Designing a minibinder against a YopX protein domain-containing protein

The site on this YopX protein domain-containing protein posed a mixed chemical problem. It offered a strand edge with backbone groups available for hydrogen bonding, beside a patch of aromatic and aliphatic side chains bordered by polar and charged residues. A binder had to cover the greasy surface while compensating any polar groups it took out of water.

The target sequence was: MKPLVYKGLRKNLNRSEWVSSDEIKQSYSQIRLLSVENDTYAWVPIEDGTLCRGSEAKDNTGQRIYEKDHIEFDCKSIQDKPMVGEVYYSVDKYQWRCKAINQQDTPQHDAVLDFDLAFVLNNGKVKVIGNRLEGYEHE

The starting binder, 67 residues long, was: MPRELTPEERERELEEAKAIARRIARKLAPLVKGRGSATIIIDPPLSNGRNYVIDIDADGNVIESQQ

Predicted starting complex, target first:
């Protein structure tokens, strides 16, 4: 049985630094991930709402693919430039999926492409290029 | 404020979106076959709150529904 893996954005760093772990705890509303720092373990607090589950899949550079990751892949039957999709787990379909966010030359606001993550991985090279939660939130 | 469409305009735009979605599905089905699945979701939802959807399954079948 494979353990669940998570990542989250370290608290108070303007959503700039991820920590990942297979060990998680919650005390009241604060989620913490167990990390190794300077050869010791520490429970690292993460920003509220930034916990992402990891899929078992990895991109072509060996990077694990997590919830809300943005992945780049080709689908030239639809558009010439690389597709970018946002990864999520579908409770209804019991599978990881990838929703396109940069479709070219489509009815854009009227049609959204959503792919089985397995299809994306089988169709060619995939690279994690970011995550929806990265960066400073505008107020 | 964006201009509201008449009922007739909304139906025409929906039918155009469906036609485009069907064209996309025909292009995707051969790629998806044997490799996974894909879905095309038409936004905004229909008046009943469900979206018009075209699913492409691993066998390459193209299935239209509301979800």
């Amino acid at each position: 049985m494979k353990p669940l893996v998570y990542k989250g954005l370290r608290k108070n760093l303007n959503r700039s630094e991820w920590v990942s772990s297979d060990e998680i705890k919650q005390s009241y509303s604060q989620i913490r991930l167990l990390s190794v720092e300077n050869d010791t373990y520490a429970w690292v607090p993460i920003e509220d709402g930034t916990l992402c589950r990891g899929s078992e899949a990895k991109d072509n550079t060996g990077q694990r693919i997590y919830e809300k990751d943005h992945i780049e892949f080709d689908c030239k039957s639809i558009q010439d430039k690389p597709m970018v999709g946002e990864v999520y787990y579908s409770v209804d379909k019991y599978q990881w999926r990838c929703k396109a966010i940069n479709q070219q030359d489509t009815p854009q606001h009227d049609a959204v492409l959503d792919f089985d993550l397995a299809f994306v991985l089988n169709n060619g090279k995939v690279k994690v290029i970011g995550n929806r939660l990265e960066g400073y939130e505008h107020e | 404020m964006p201009r509201e469409l008449t009922p007739e305009e909304r139906e025409r735009e929906l039918e155009e979106a469906k036609a485009i979605a069907r064209r996309i599905a025909r292009k995707l089905a051969p790629l998806v076959k044997g490799r996974g699945s894909a879905t095309i979701i038409i936004d905004p939802p229909l008046s009943n709150g469900r979206n018009y959807v075209i699913d492409i399954d691993a066998d390459g079948n193209v299935i239209e529904s509301q979800q």

All structures were models, and every gain, loss or tie described here was computed rather than measured.

At the start, the binder's first strand paired with the target's through backbone hydrogen bonds from S37, T39 and I41 to target D116, D114 and V112, respectively. Its first helix laid L28 against target I78 and F115, and L31 and V32 against target F119. Each round made one replacement in the incumbent, the best binder so far.

Round 1. Swapped into the starting design, R35->K boosted predicted binding and was carried forward. In the loop between the binder's helix and first strand, arginine had packed against target F119 and N122 and hydrogen-bonded to N123 and the F119 backbone. Lysine kept all of this, adding packing against N123 and a backbone hydrogen bond with N122. Binder L31 also reached N123, and S37 gained a bond to target D116. The slimmer side chain probably let the loop settle closer.

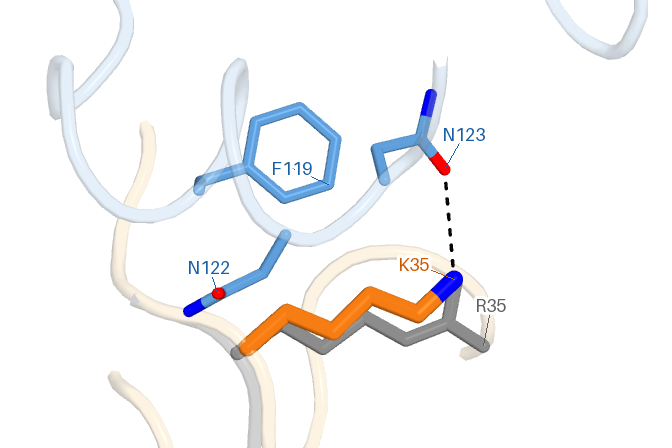
R35->K is shown with the old side chain in gray, the new one in orange, and target F119, N122 and N123 in blue. Each close-up shows one of several predicted models, with close polar atoms joined by dashes; the text counts only contacts that most of the models share.

Round 2. Following K35->E, predicted binding was reduced, and lysine stayed. Glutamate made only a hydrogen bond to target N122, giving up the contacts with F119 and N123, while binder S37 lost bonds to target D116. Charge may have mattered, but glutamate also lacked the long aliphatic stem that both lysine and arginine could lay along the target helix.

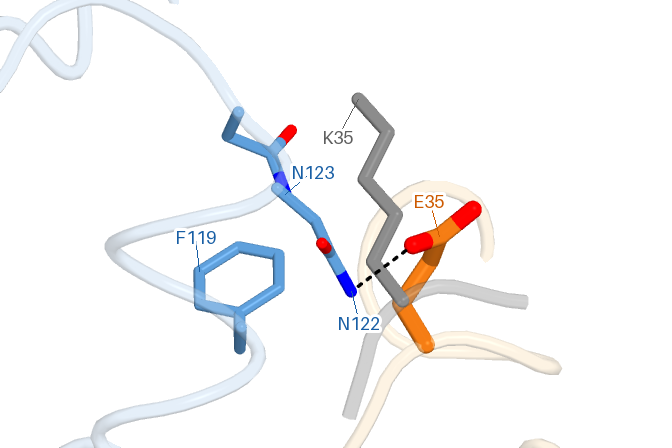
K35->E is shown beside target F119, N122 and N123.

Round 3. Here L31->K was examined, and it diminished modelled binding. Leucine, on the binder's helix, had rested against target F119 and N123, whereas lysine lay against S77 instead. The new contact apparently did not repay the loss of the old ones, and the incumbent stood.

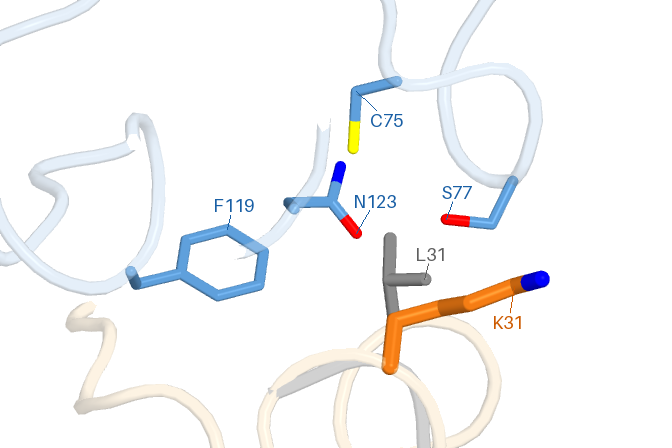
L31->K is shown with target C75, S77, F119 and N123.

Round 4. L28->K made the binder, by prediction, far looser than the incumbent. This helix leucine had spanned target I78 and F115, but lysine held only I78, and binder K35 lost its grip on target N122. The likely cost was a charge placed in the hydrophobic middle of the interface, with no partner to make up for lost water.

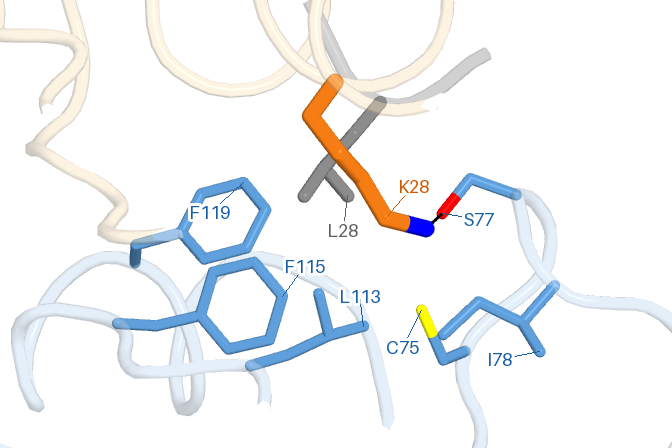
L28->K is shown among target I78, L113, F115 and F119.

Round 5. Introduced into the incumbent, G36->T severely impaired computed binding. The loop glycine had only grazed target D116 and F119, and threonine found no lasting contact. The binder shifted on the target, and neighbouring K35 lost its packing against F119 and N122. Glycine probably allowed a backbone shape or a close approach that a branched residue could not.

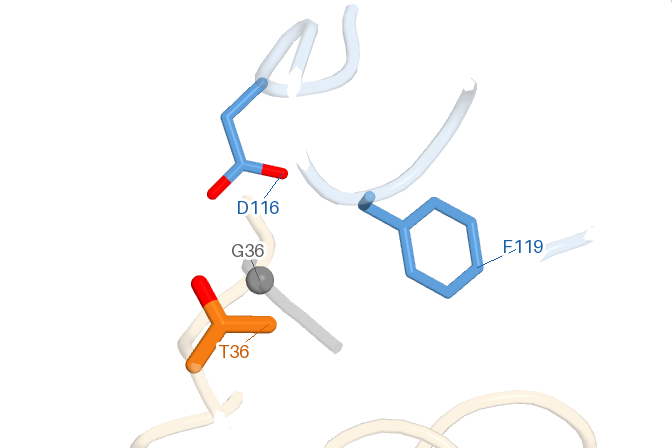
G36->T is shown near target D116 and F119.

Round 6. Following I20->Y, predicted binding was essentially unaltered, so isoleucine remained. From this earlier turn of the binder's helix, isoleucine had brushed target T106, D110 and A111. Tyrosine sat more fully against T106 and A111, which suggested that extra contact with this edge of the site was worth little.

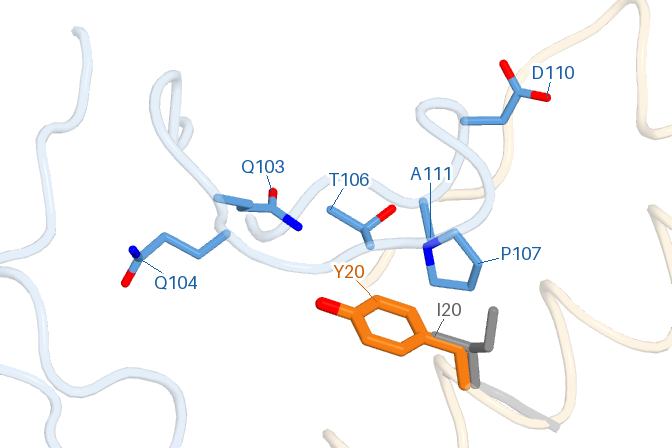
I20->Y is shown with target T106, P107, D110 and A111.

Round 7. I24->F was examined next, and it greatly diminished modelled binding. The helix isoleucine had lightly touched target I78, T106, A111 and L113. Phenylalanine packed against I78 alone, and binder K35 lost its packing with target N123. These changes hardly explained so large a penalty, though a rigid ring may have been too bulky for the space.

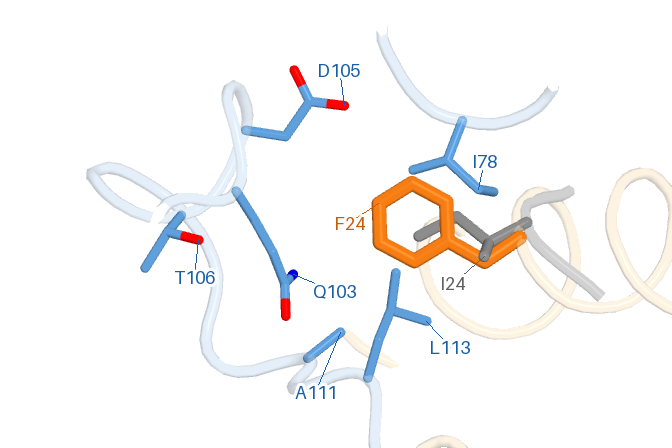
I24->F is shown among target I78, T106, A111 and L113.

Round 8. I41->Y left the binder neither tighter nor looser in the prediction and was not kept. Both residues made the same backbone hydrogen bond from the binder's strand to target V112, and tyrosine also leaned on D114. The position seemed to contribute mainly through its main chain.

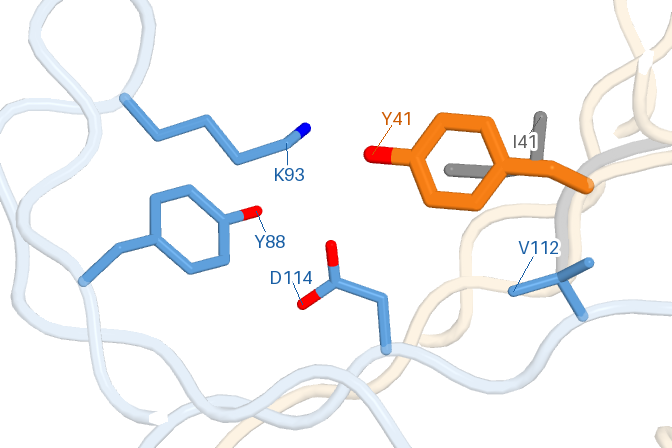
I41->Y is shown with target Y88, K93, V112 and D114.

Round 9. Swapped into the incumbent, I42->N improved predicted binding and was retained. At the end of the binder's first strand, asparagine skimmed target D110 and A111 just as isoleucine had. The difference appeared next door, where binder D43 gained a backbone hydrogen bond with D110 and packing against V112, although S37 lost a bond to target D116. Asparagine, with its greater backbone freedom, may have let the strand pairing run further.

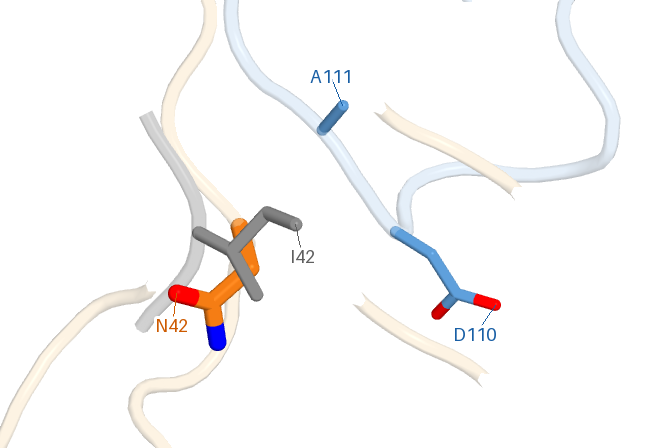
I42->N is shown beside target D110 and A111.

Round 10. Following I40->L, computed binding was reduced. Either side chain packed from the binder's strand onto target L113, so the contacts did not account for the loss. Isoleucine, which stayed, may have served better because branching at the beta carbon generally favors a strand.

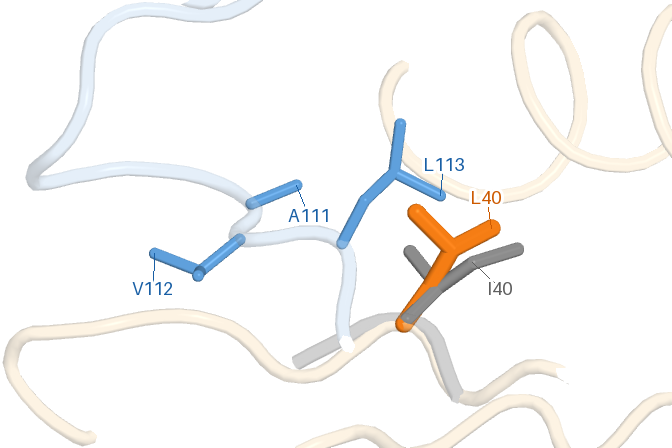
I40->L is shown against target A111, V112 and L113.

Round 11. Here L31->E was tested; it enhanced predicted binding and entered the incumbent. Leucine by then packed only against target F119. Glutamate kept that contact, reached C75, S77 and N123, and hydrogen-bonded to the backbone of K76 and S77 and the side chains of S77 and N123. Binder K27 also gained a backbone hydrogen bond with S77. The carboxylate apparently suited a cluster of donors between the target's loop and helix, which leucine could not satisfy and lysine, itself a donor, had not matched.

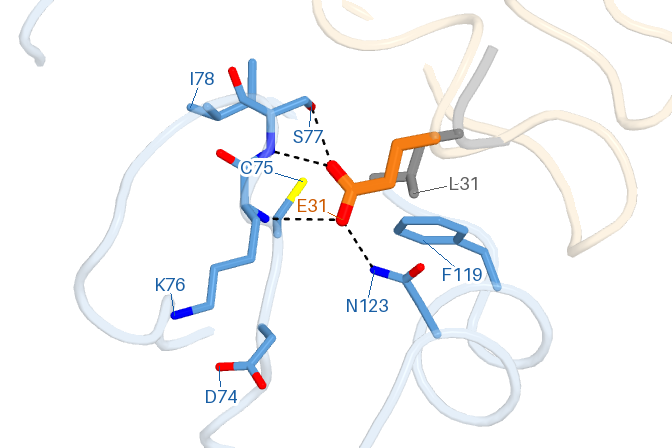
L31->E is shown with target C75, K76, S77, F119 and N123.

Round 12. D55->Q gave a binder expected to hold about as tightly as the incumbent, which kept aspartate. On the binder's second strand, a salt bridge to target K93 gave way to a glancing contact, while S37 regained its bond to target D116. Either the ion pair was worth little, as is common near solvent, or the two changes offset each other.

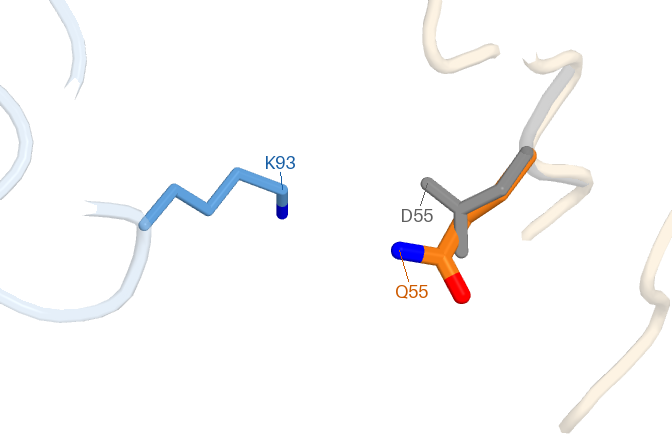
D55->Q is shown opposite target K93.

Round 13. Placed in the incumbent, E31->H impaired modelled binding. Histidine merely rested against target S77, with none of glutamate's hydrogen bonds, and binder K27 lost its bond to S77 too. Polarity alone was evidently insufficient, presumably because an imidazole could not accept several hydrogen bonds at once. Glutamate stayed.

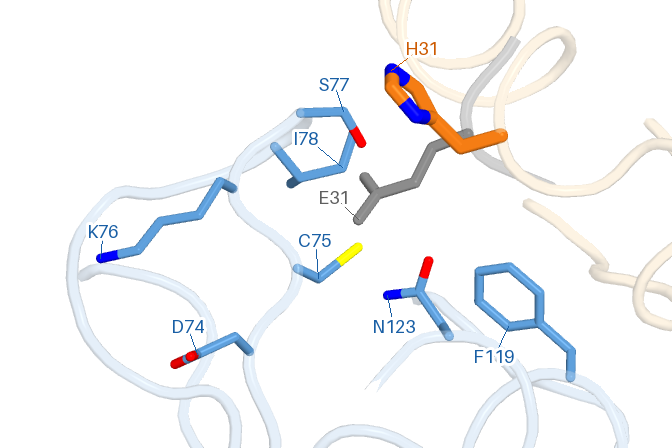
E31->H is shown with target C75, K76, S77, F119 and N123.

Round 14. Following D43->L, predicted binding was much the same, and the incumbent stood. In the loop after the binder's first strand, leucine preserved the backbone bond to target D110 and the packing against V112, though not that against A111. Tolerance of so different a side chain pointed to the backbone as the useful part.

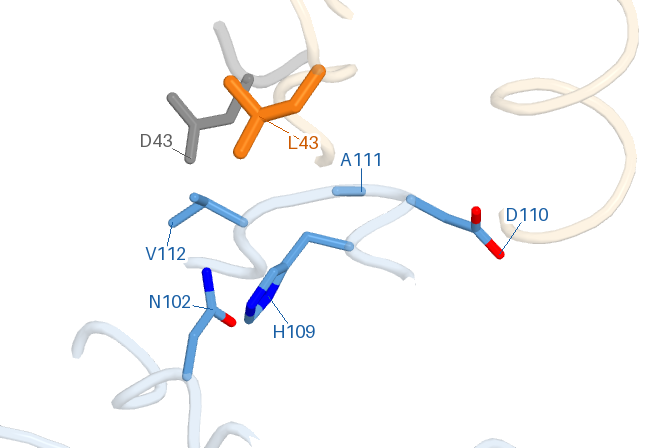
D43->L is shown near target D110, A111 and V112.

Round 15. When I20->Q was examined, computed binding was essentially unaffected, and the replacement was dropped. The binder's isoleucine now lay against target D110. Glutamine touched both D110 and A111, while binder D43 lost its own contact with A111, so the packing seemed simply to have been redistributed.

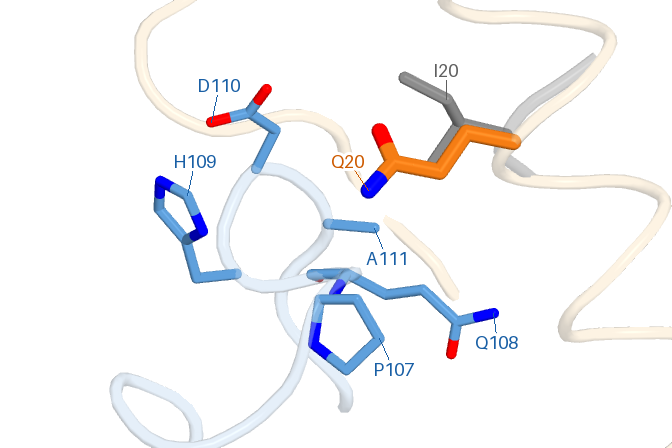
I20->Q is shown with target P107, Q108, H109, D110 and A111.

Round 16. I20->K was predicted to leave the binder neither tighter nor looser, and isoleucine was retained. Lysine formed a salt bridge with target D110, and binder D43 again came away from A111. The attraction may have done little more than repay the cost of ordering and partly desolvating the two charges.

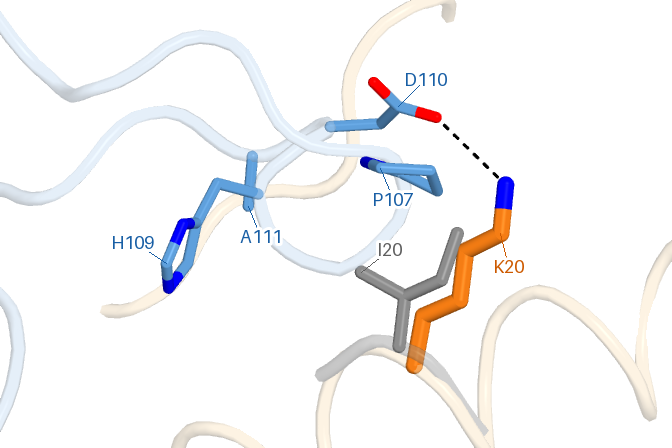
I20->K is shown with target P107, H109, D110 and A111.

Round 17. Swapped into the incumbent, R23->V did not appreciably alter modelled binding and was not adopted. Neither residue at this helix position made a persistent contact with the target, which probably explained the indifference. Binder D43 once more lost its packing against target A111 without evident cost.

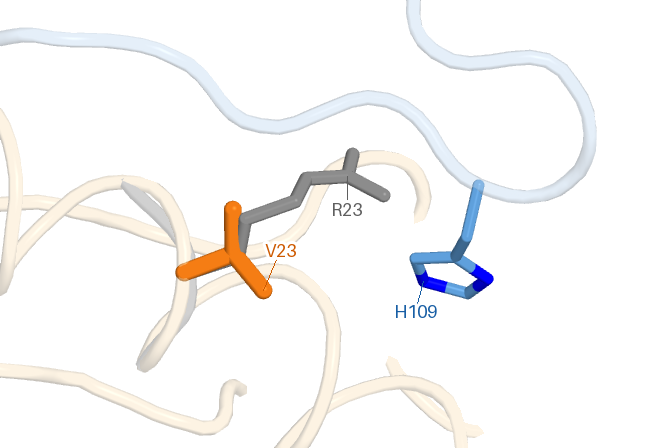
R23->V is shown with target H109.

Round 18. Following D43->H, predicted binding was about unchanged, and aspartate remained. Histidine kept the backbone bond to target D110 and the packing against A111, but let go of V112. Aspartate, leucine and histidine all shared that bond, again suggesting that it mattered more than the side chain.

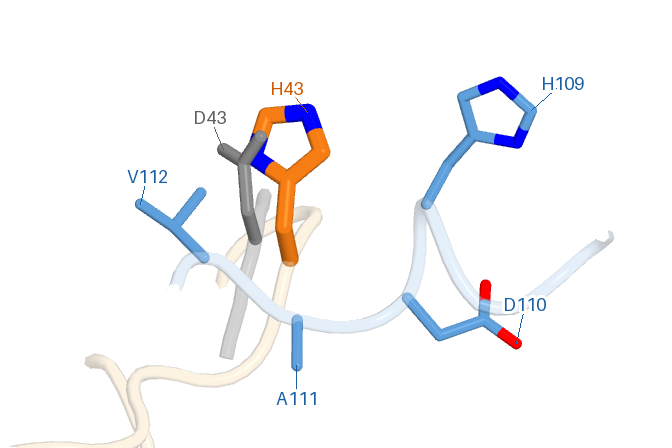
D43->H is shown near target H109, D110, A111 and V112.

The best design carried R35->K, I42->N and L31->E. It was predicted to bind far better than the starting design, and its interface was modelled with confidence.

Its sequence was: MPRELTPEERERELEEAKAIARRIARKLAPEVKGKGSATIINDPPLSNGRNYVIDIDADGNVIESQQ

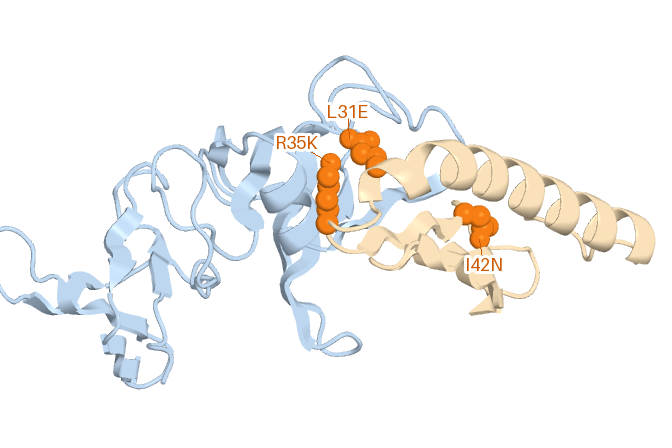
The whole final complex is shown with the target in pale blue, the binder in pale orange, and the side chains that differ from the start as orange spheres.

Taken together, the predictions favored a binder that paired its backbone with the target's, from binder positions 37, 39, 41 and 43 to target D116, D114, V112 and D110. Beside this pairing they favored aliphatic side chains of particular shapes: binder L28 against target I78 and F115, I40 against L113, and I24 nearby. Around that core, they preferred glutamate at binder position 31 to accept hydrogen bonds from target K76, S77 and N123, lysine at 35 to lie along F119, N122 and N123, glycine at 36, and asparagine at 42, which appeared to act through its neighbour.

The replacements to avoid, by the same predictions, were above all lysine at binder position 28, phenylalanine at 24 and threonine at 36, followed by glutamate at 35, lysine or histidine at 31, and leucine at 40. Positions 20, 23, 41, 43 and 55 tolerated what was tried without benefit. The models rewarded well-matched hydrogen bonds around an undisturbed hydrophobic core, and gave little for extra packing or salt bridges at the rim.